# Mutating a helical minibinder against a polyketide cyclase family protein

The target was an actinomycete polyketide cyclase/dehydrase/lipid transport protein: MSGAQHTLVGQLPVALPPDETFGLFTPRGEERWVAGWRPRFPVGTGDDSAPGTAFETDSHGERTIWVVVGREPGRRVSYARVTPGSRAGIVTVEVSGDGQGGSTVRVTYELTALTPEGEGPLREFAVGYPDFLRSWEAEISRHLGSRPPNAAAR

The starting design was a 69-residue minibinder: GVDDALRRIQELAKELQELARRIENKGNPSPEDKRKYNILALLLTVAIDRYLREVKEAEEEEDDDDDDD

Computed backbone of the complex, before any changes:
């Protein structure tokens, strides 16, 4: 069924203040914790998360085009993405304080399959979305554990 | 329709990737390269956003209840 859309919403905690947490979700910020994430900027960039910035990633043979569609520094960044022959959509990351010196990160994927061949993988992603976010939490925690211990307090 | 919108997204993505490859092979993007790349990126973003809104509006119309059955 072409054109089916999945809207996937979830949250994860991050043990950093919101402005530091936000920095983990910019294109170059994700290099610090996302395995295999290596954004390429064909026309260069000075501010990697400025709206209009476009970049490409290659993960497991899948090439994906990304464009930053919006940013509220320290609070929100959103991306349009397309993996040709598979799926496309919008990814939004929203950061808020948790009242304890850390952050709650809300992650929304609005995805559609571009082809019949993309429908199965998208459905599998949707079913596994809670585990996907738990994997983000684990990878971020691992990254933070490799830093000097003093991140949560100002 | 929906299939046409999906096809447009894929066409724009392919054009953007081809331009990116040509730019990277040159080593330094010209001002014209940057303009073309940025325009295509914007068009891709608009195409994706419009498609997603159209699907959501269609789903809301199906959920609107004027069911006389």

The site was a largely nonpolar stretch of the target's strands, including Ile65, Val67, Val69, Ala80, Val82, Ile90 and Thr112. Around it lay the N-terminal segment and loops carrying Arg40, Pro42, Val43, Gly85 and Leu114. The binder laid two helices across this surface, with Glu24 of its first helix forming a salt bridge to the target's Arg40.

All structures were computed, and each change in binding reflects how a prediction model rated the interface, not a measurement.

## Y51D, L52Y and E59D

Together, Y51D, L52Y and E59D came out level with the starting design in the prediction. The binder's Asp51 kept the tyrosine's hydrogen bond to the target's Thr112, but lost the packing there and a bond to the Gly3 backbone. Tyr52 still lay against the target's Gln5, trading Ile90 and Thr112 for Glu110. Position 59 had no steady contact either way. The starting design was kept.

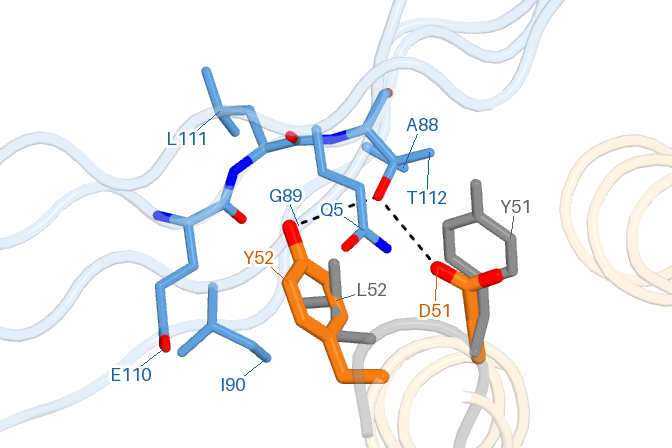
L52Y and Y51D near the target's Gln5, Ile90, Glu110 and Thr112, with old side chains in gray, new ones in orange and target residues in blue. In every panel, a dashed line is a polar contact in that particular model; the discussion ignores those that don't recur across predictions.

## Q17H, K34E and Y51F

The variant with Q17H, K34E and Y51F was expected to be a much weaker binder. The original Gln17, Lys34 and Tyr51 had touched the target's Ile65, Val43 and Thr112, respectively. The mutations added a ring, reversed a charge and removed a hydroxyl, but with no reliable placement of the variant, none could be singled out.

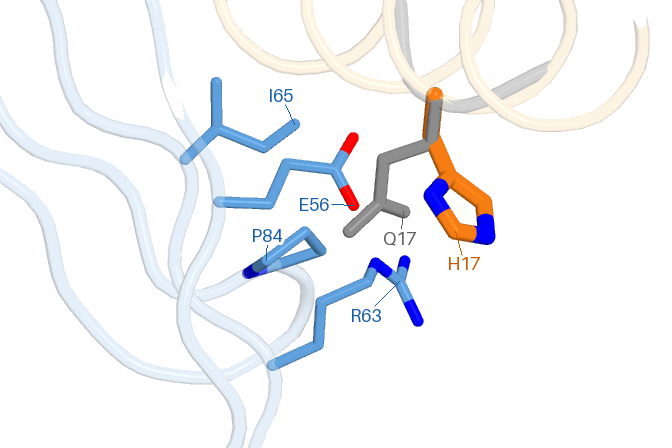
Q17H beside the target's Glu56, Arg63, Ile65 and Pro84.

## I48V

I48V came out ahead in the prediction. In the binder's second helix, Ile48 had pressed against the target's Val82, Ala88, Gly89 and Ile90; valine, a carbon smaller, kept only Gly89 and Ile90.

Farther along that helix, hydrogen bonds formed from Tyr51 to the target's Ala113 backbone, from the Leu52 backbone to Gln5, and from Glu59 to the Gln5 backbone. The binder's Gln10 and Tyr51 lost their bonds to Gly85 and Thr112, and its Ala13 left Val82. The smaller side chain may have let the helix settle more comfortably on the strands. This became the best design so far.

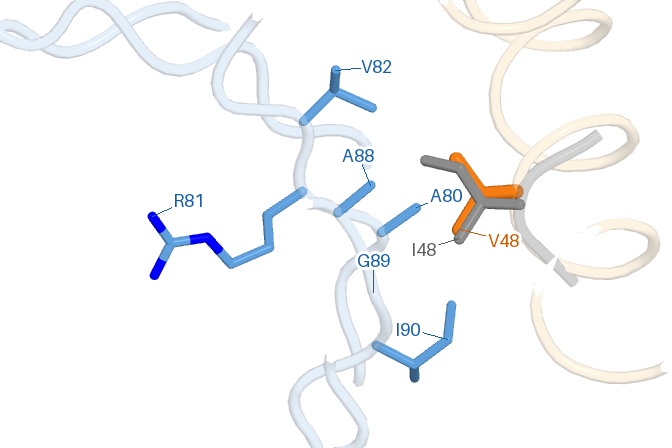
I48V among the target's Val82, Ala88, Gly89 and Ile90.

## I23L, N38Y and A41Y

Adding I23L, N38Y and A41Y put the variant far behind the best design so far in the prediction. The binder's Ile23 and Asn38 had only grazed the target near Val43, while Ala41 had rested on Val67. A tyrosine might not fit where that methyl group sat, although the mutations were not separated and the model could not place the binder with confidence.

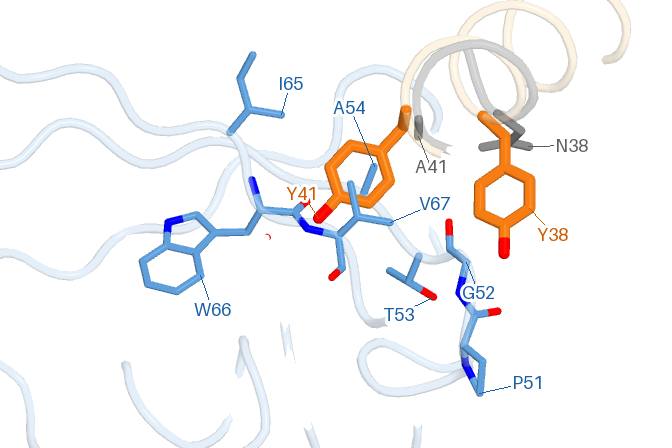
A41Y and N38Y, laid onto the earlier design's pose, near the target's Gly52, Ala54, Ile65 and Val67.

## L6F

With L6F alone, a much weaker binder was expected. Like leucine, the binder's Phe6 touched the target's Leu114, and it also reached Met1 and Ser2. The binder's Gln10 regained its bond to Gly85, but Tyr51 and Leu52 lost theirs to Ala113 and Gln5. The larger ring may have disturbed the neighboring helix's fit against the target.

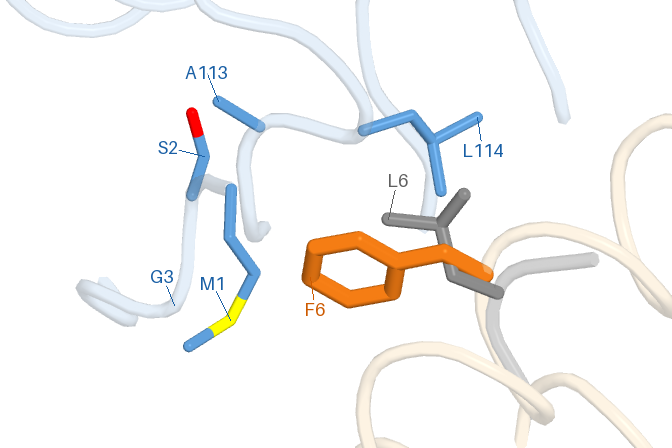
L6F next to the target's Met1, Ser2 and Leu114.

## Q10E, P29F and Y37W

The prediction placed Q10E, P29F and Y37W far behind. The binder's Gln10 had only brushed the target's Leu114, whereas Pro29, in the loop between the helices, had rested on Val43, and Tyr37 had covered Pro42, Val43 and Ala54. The new, larger rings could have crowded this corner, but there was no trustworthy complex to show it.

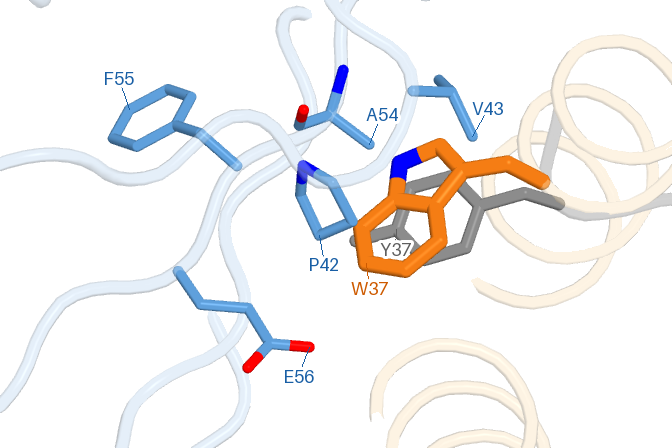
Y37W, laid onto the earlier design's pose, by the target's Pro42, Val43 and Ala54.

## I23W, K34Y and E59A

Combining I23W, K34Y and E59A gave what was expected to be a far weaker binder. It docked differently: Trp23 and Tyr34 met the target's Gln5 and Met1, although their predecessors had sat near Val43. Ala59 ended up by Val43, giving up the glutamate's contacts with Ala4 and Gln5. The new aromatic side chains found partners, but the original arrangement was lost.

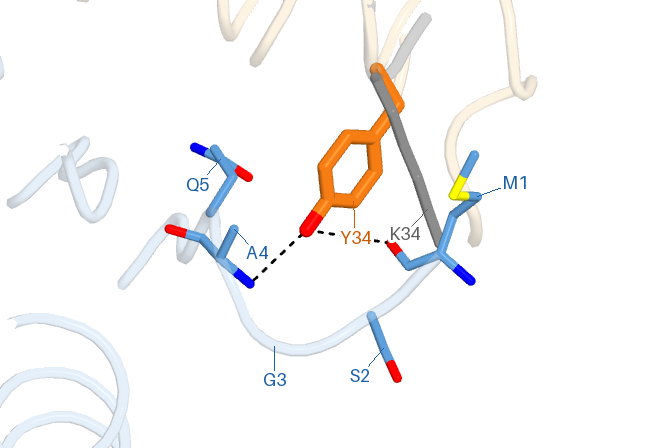
K34Y, with the old binder laid onto the new pose, near the target's Met1 and Gln5.

## L52I

L52I came out behind in the prediction. The binder's Leu52 had lain against the target's Gln5, Gly89, Ile90 and Thr112, with a backbone hydrogen bond to Gln5; isoleucine touched only Glu110. Nearby, the binder's Thr45 left Val67 and Ala80, Val48 picked up Ala80, and Tyr51 switched its bond from Ala113 to Gly3. Isoleucine branches closer to the backbone than leucine, which may have nudged the helix out of position.

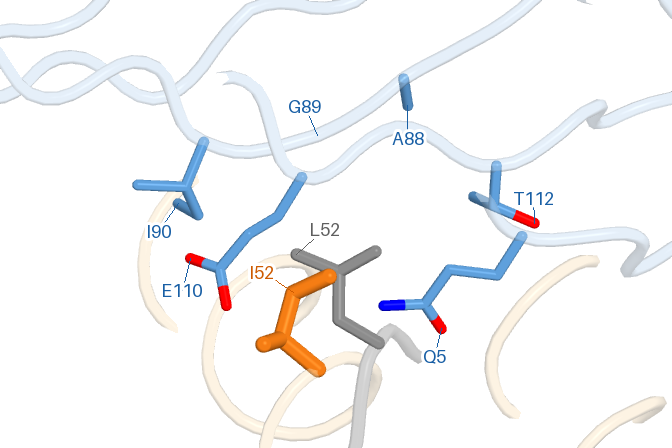
L52I among the target's Gln5, Ile90, Glu110 and Thr112.

## I9V, E18Q and Y51L

The variant with I9V, E18Q and Y51L was expected to be a stronger binder. Its Val9 kept the isoleucine's contacts with the target's Val82 and Leu114, and position 18 remained without a steady partner. Leu51 still sat on the target's Thr112, without the tyrosine's reach to Leu114 and Ala113.

The binder's Gln10 bonded to the Gly85 backbone again, while Leu52 gained Glu110 and lost its bond to Gln5. Smaller nonpolar side chains may have eased the fit, though no single mutation could be credited. All three joined I48V in the best design so far.

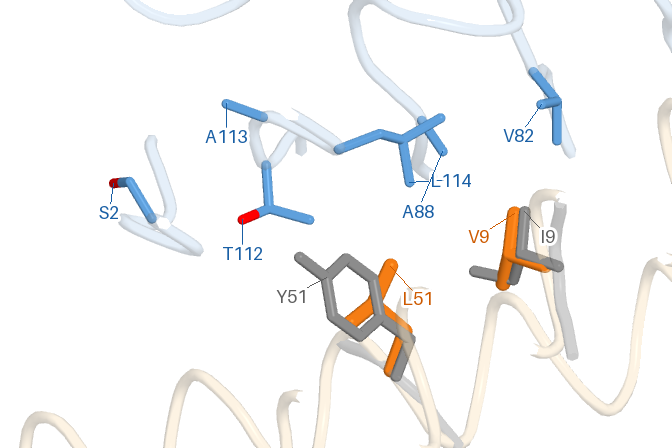
Y51L and I9V near the target's Val82, Thr112, Ala113 and Leu114.

## Q17K, E24S and V55I

With Q17K, E24S and V55I, the design fell far behind in the prediction. It adopted another pose, in which Lys17 left the target's Ile65 for Ser78 and Ile90, and position 55 moved from the target's N-terminal segment to Pro42 and Val43. Ser24 could not form the salt bridge to the target's Arg40. Losing that charge pair may have helped unseat the binder, but this was not tested alone.

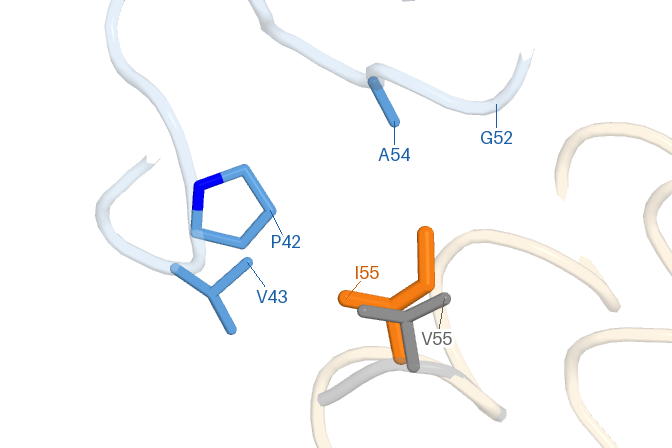
V55I, with the old binder laid onto the new pose, beside the target's Pro42 and Val43.

## L6A, Y37H and K56R

L6A, Y37H and K56R left predicted binding about unchanged. The binder's Ala6 still reached the target's Leu114, and His37 kept Pro42 and Val43 but not Ala54. Arg56 formed a hydrogen bond with the target's Gln5, which lysine had hardly touched, while the binder's Leu16 left Ile65. Gains and losses may have cancelled, and the mutations were not kept.

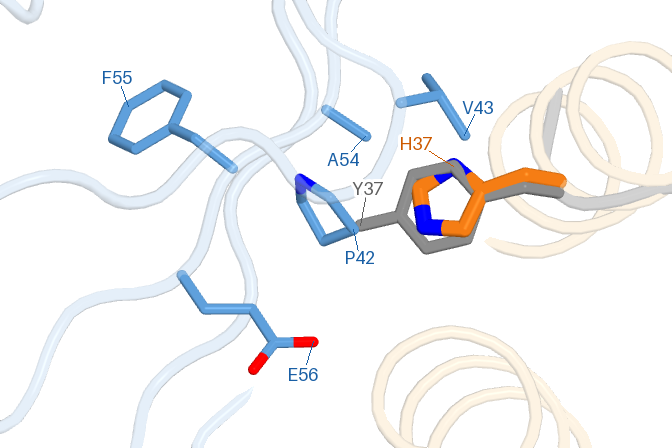
Y37H against the target's Pro42, Val43 and Ala54.

## Q10E, Y37H and E59Q

Q10E, Y37H and E59Q also finished level in the prediction and were set aside. Like glutamine, the binder's Glu10 bonded to the target's Gly85 backbone and lay on Leu114. Gln59 kept the bond to the target's Gln5 backbone and added contact with Ala4. Acid and amide can both accept hydrogen bonds, which may explain the tolerance. Again, the binder's His37 missed Ala54 and its Leu16 left Ile65.

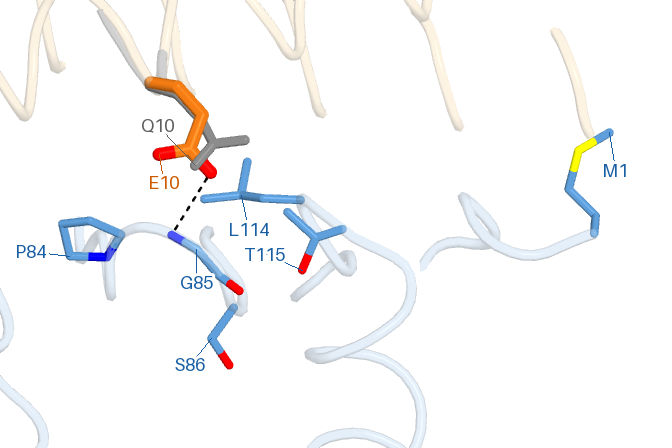
Q10E near the target's Gly85 and Leu114.

## A20G, T45V and K56R

Neither stronger nor weaker binding was expected from A20G, T45V and K56R, so none was carried forward. Without alanine's methyl group, the binder's Gly20 only skimmed the target's Pro42. Val45, similar in shape to threonine, kept Val67 and Val69 but lost Ala80, and Arg56 made little contact. Possibly in compensation, the binder's Ala13 and Glu24 reached Val82 and Pro42, and its Tyr37 bonded to Glu56.

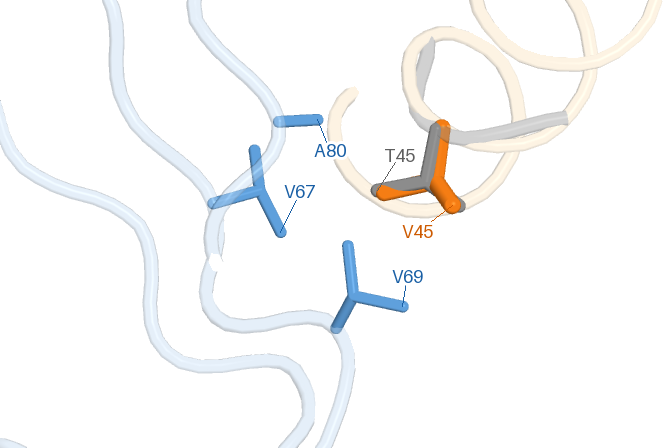
T45V over the target's Val67, Val69 and Ala80.

## L52G

L52G came out about even in the prediction and was not kept. The binder lost the leucine's packing against the target's Gln5, Gly89, Ile90, Glu110 and Thr112. A hydrogen bond to Gln5 formed from the Gly52 backbone, while the one from Glu59 disappeared. The contacts did not explain why this cost so little. Given the earlier isoleucine result, an awkward shape here may matter more than an empty space.

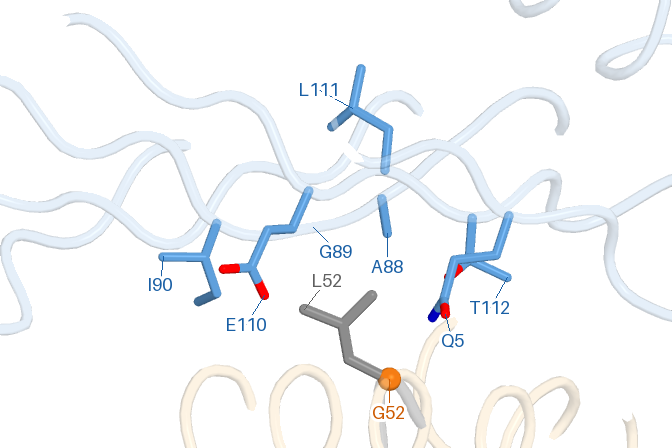
L52G facing the target's Gln5, Ile90, Glu110 and Thr112.

## L6A, K34I and E59Q

The prediction did not separate L6A, K34I and E59Q from the best design so far, which stayed in place. The binder's Ala6 held on to the target's Leu114, and Ile34 rested on Val43, presumably much as lysine's carbon chain had. Gln59 touched the target's Ala4, this time without the bond to Gln5, and the binder's Glu24 gained contact with Pro42.

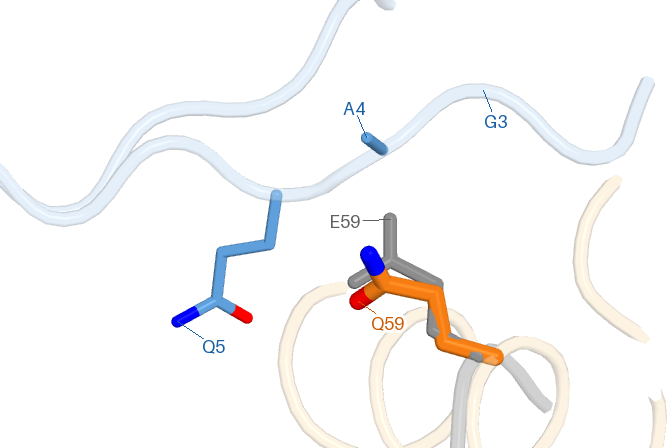
E59Q alongside the target's Gly3, Ala4 and Gln5.

## Q17A

Q17A was expected to bind about as well as the best design so far and was not adopted. The binder's Gln17 had lain on the target's Ile65, whereas alanine only grazed it, along with Glu56 and Arg63. The neighboring Leu16 also left Ile65. This part of the first helix apparently contributed little.

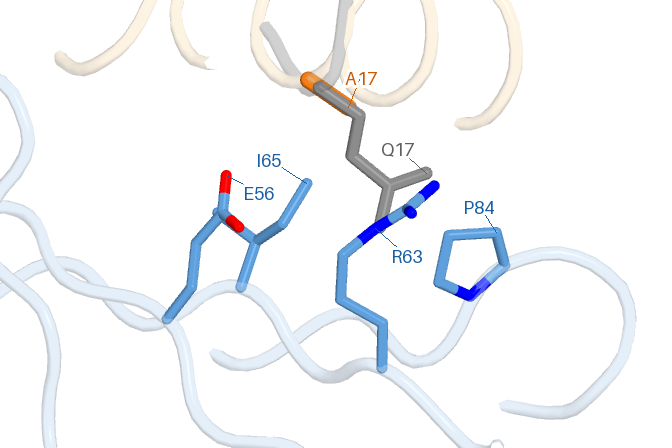
Q17A near the target's Glu56, Arg63 and Ile65.

## L16N, P29M and T45N

A far weaker binder was expected from L16N, P29M and T45N. The binder's Leu16 had touched the target's Ile65, Pro29 had touched Val43, and Thr45 had covered Val67, Val69 and Ala80. Asparagine's polar amide suits such surfaces poorly, and removing proline could loosen the binder's loop. No dependable pose emerged, so these remained guesses.

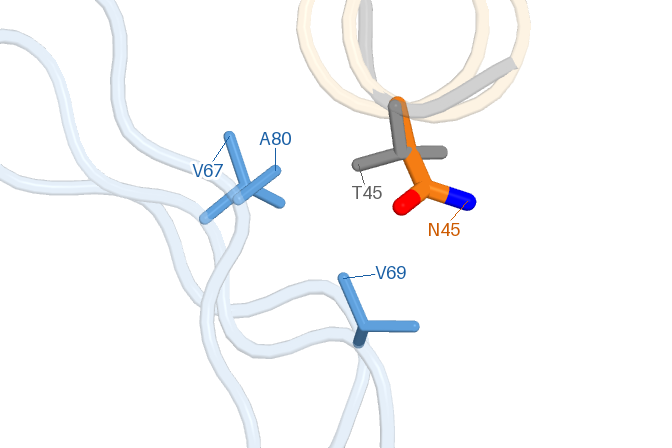
T45N, laid onto the earlier design's pose, over the target's Val67, Val69 and Ala80.

## Y37H

On its own, Y37H came out far behind in the prediction. Of the tyrosine's partners on the target, histidine kept Val43 and lost Pro42 and Ala54. The binder's Leu16 and Leu44 also left Ile65, and its Thr45 left Val67. Both earlier His37 variants had held level while retaining Pro42, so the damage may have come from this wider loosening rather than from histidine as such. Why their accompanying mutations would prevent it was unclear.

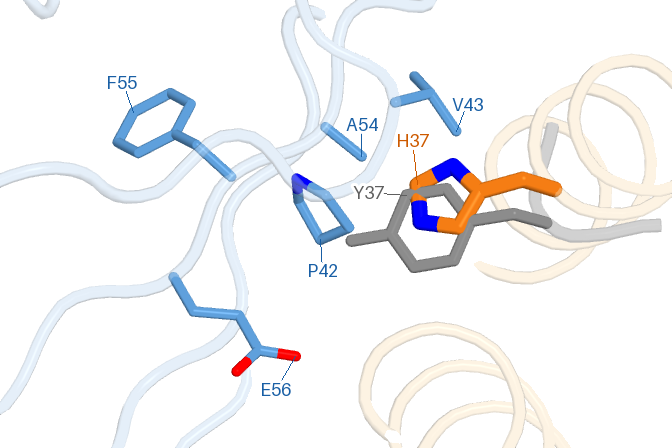
Y37H by the target's Pro42, Val43, Ala54 and Glu56.

## The final design

The best design overall carried I9V, E18Q, I48V and Y51L: GVDDALRRVQELAKELQQLARRIENKGNPSPEDKRKYNILALLLTVAVDRLLREVKEAEEEEDDDDDDD

It was expected to be a stronger binder than the starting design, and its interface was predicted with confidence, although the binder's Arg21 sat close to the like-charged Arg63 of the target.

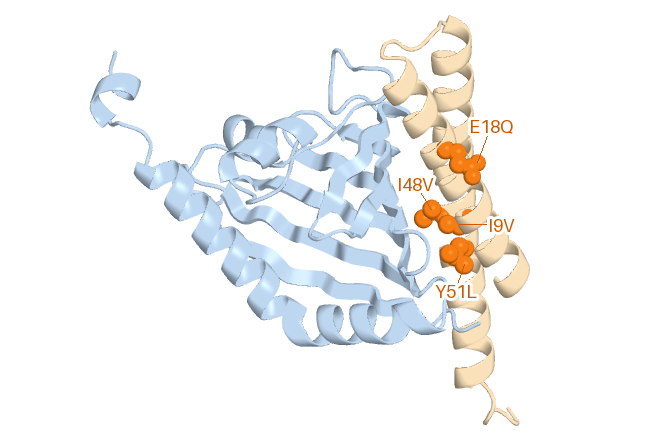
The final complex, with the target in pale blue, the binder in pale orange and the side chains changed from the start as orange spheres.

## What this target wants from a binder

The predictions favored compact, mostly nonpolar side chains against the target's strands. The binder's second helix supplied Ala41 on Val67, Leu44 on Ile65 and Val82, Thr45 on Val67, Val69 and Ala80, and Val48 on Ala80, Gly89 and Ile90. Valine in place of isoleucine at 48 was the only gain traced to a single mutation. Val9 on the target's Val82 and Leu114, and Leu51 on its Thr112, belonged to a favored combination.

At the rim, the predictions supported keeping the binder's Tyr37 over the target's Pro42, Val43 and Ala54, since histidine was unreliable there. The favored pose also held a salt bridge from Glu24 to the target's Arg40 and a hydrogen bond from Gln10 to its Gly85 backbone, though neither was tested in isolation. Binder positions 17, 56 and 59 allowed some latitude.

The predictions favored leucine or alanine over phenylalanine at binder position 6, and leucine or even glycine over isoleucine at 52. With less certainty, because the mutations came in groups, they argued against large new rings facing the target's Pro42, Val43 and Val67, and against asparagine on its nonpolar strands.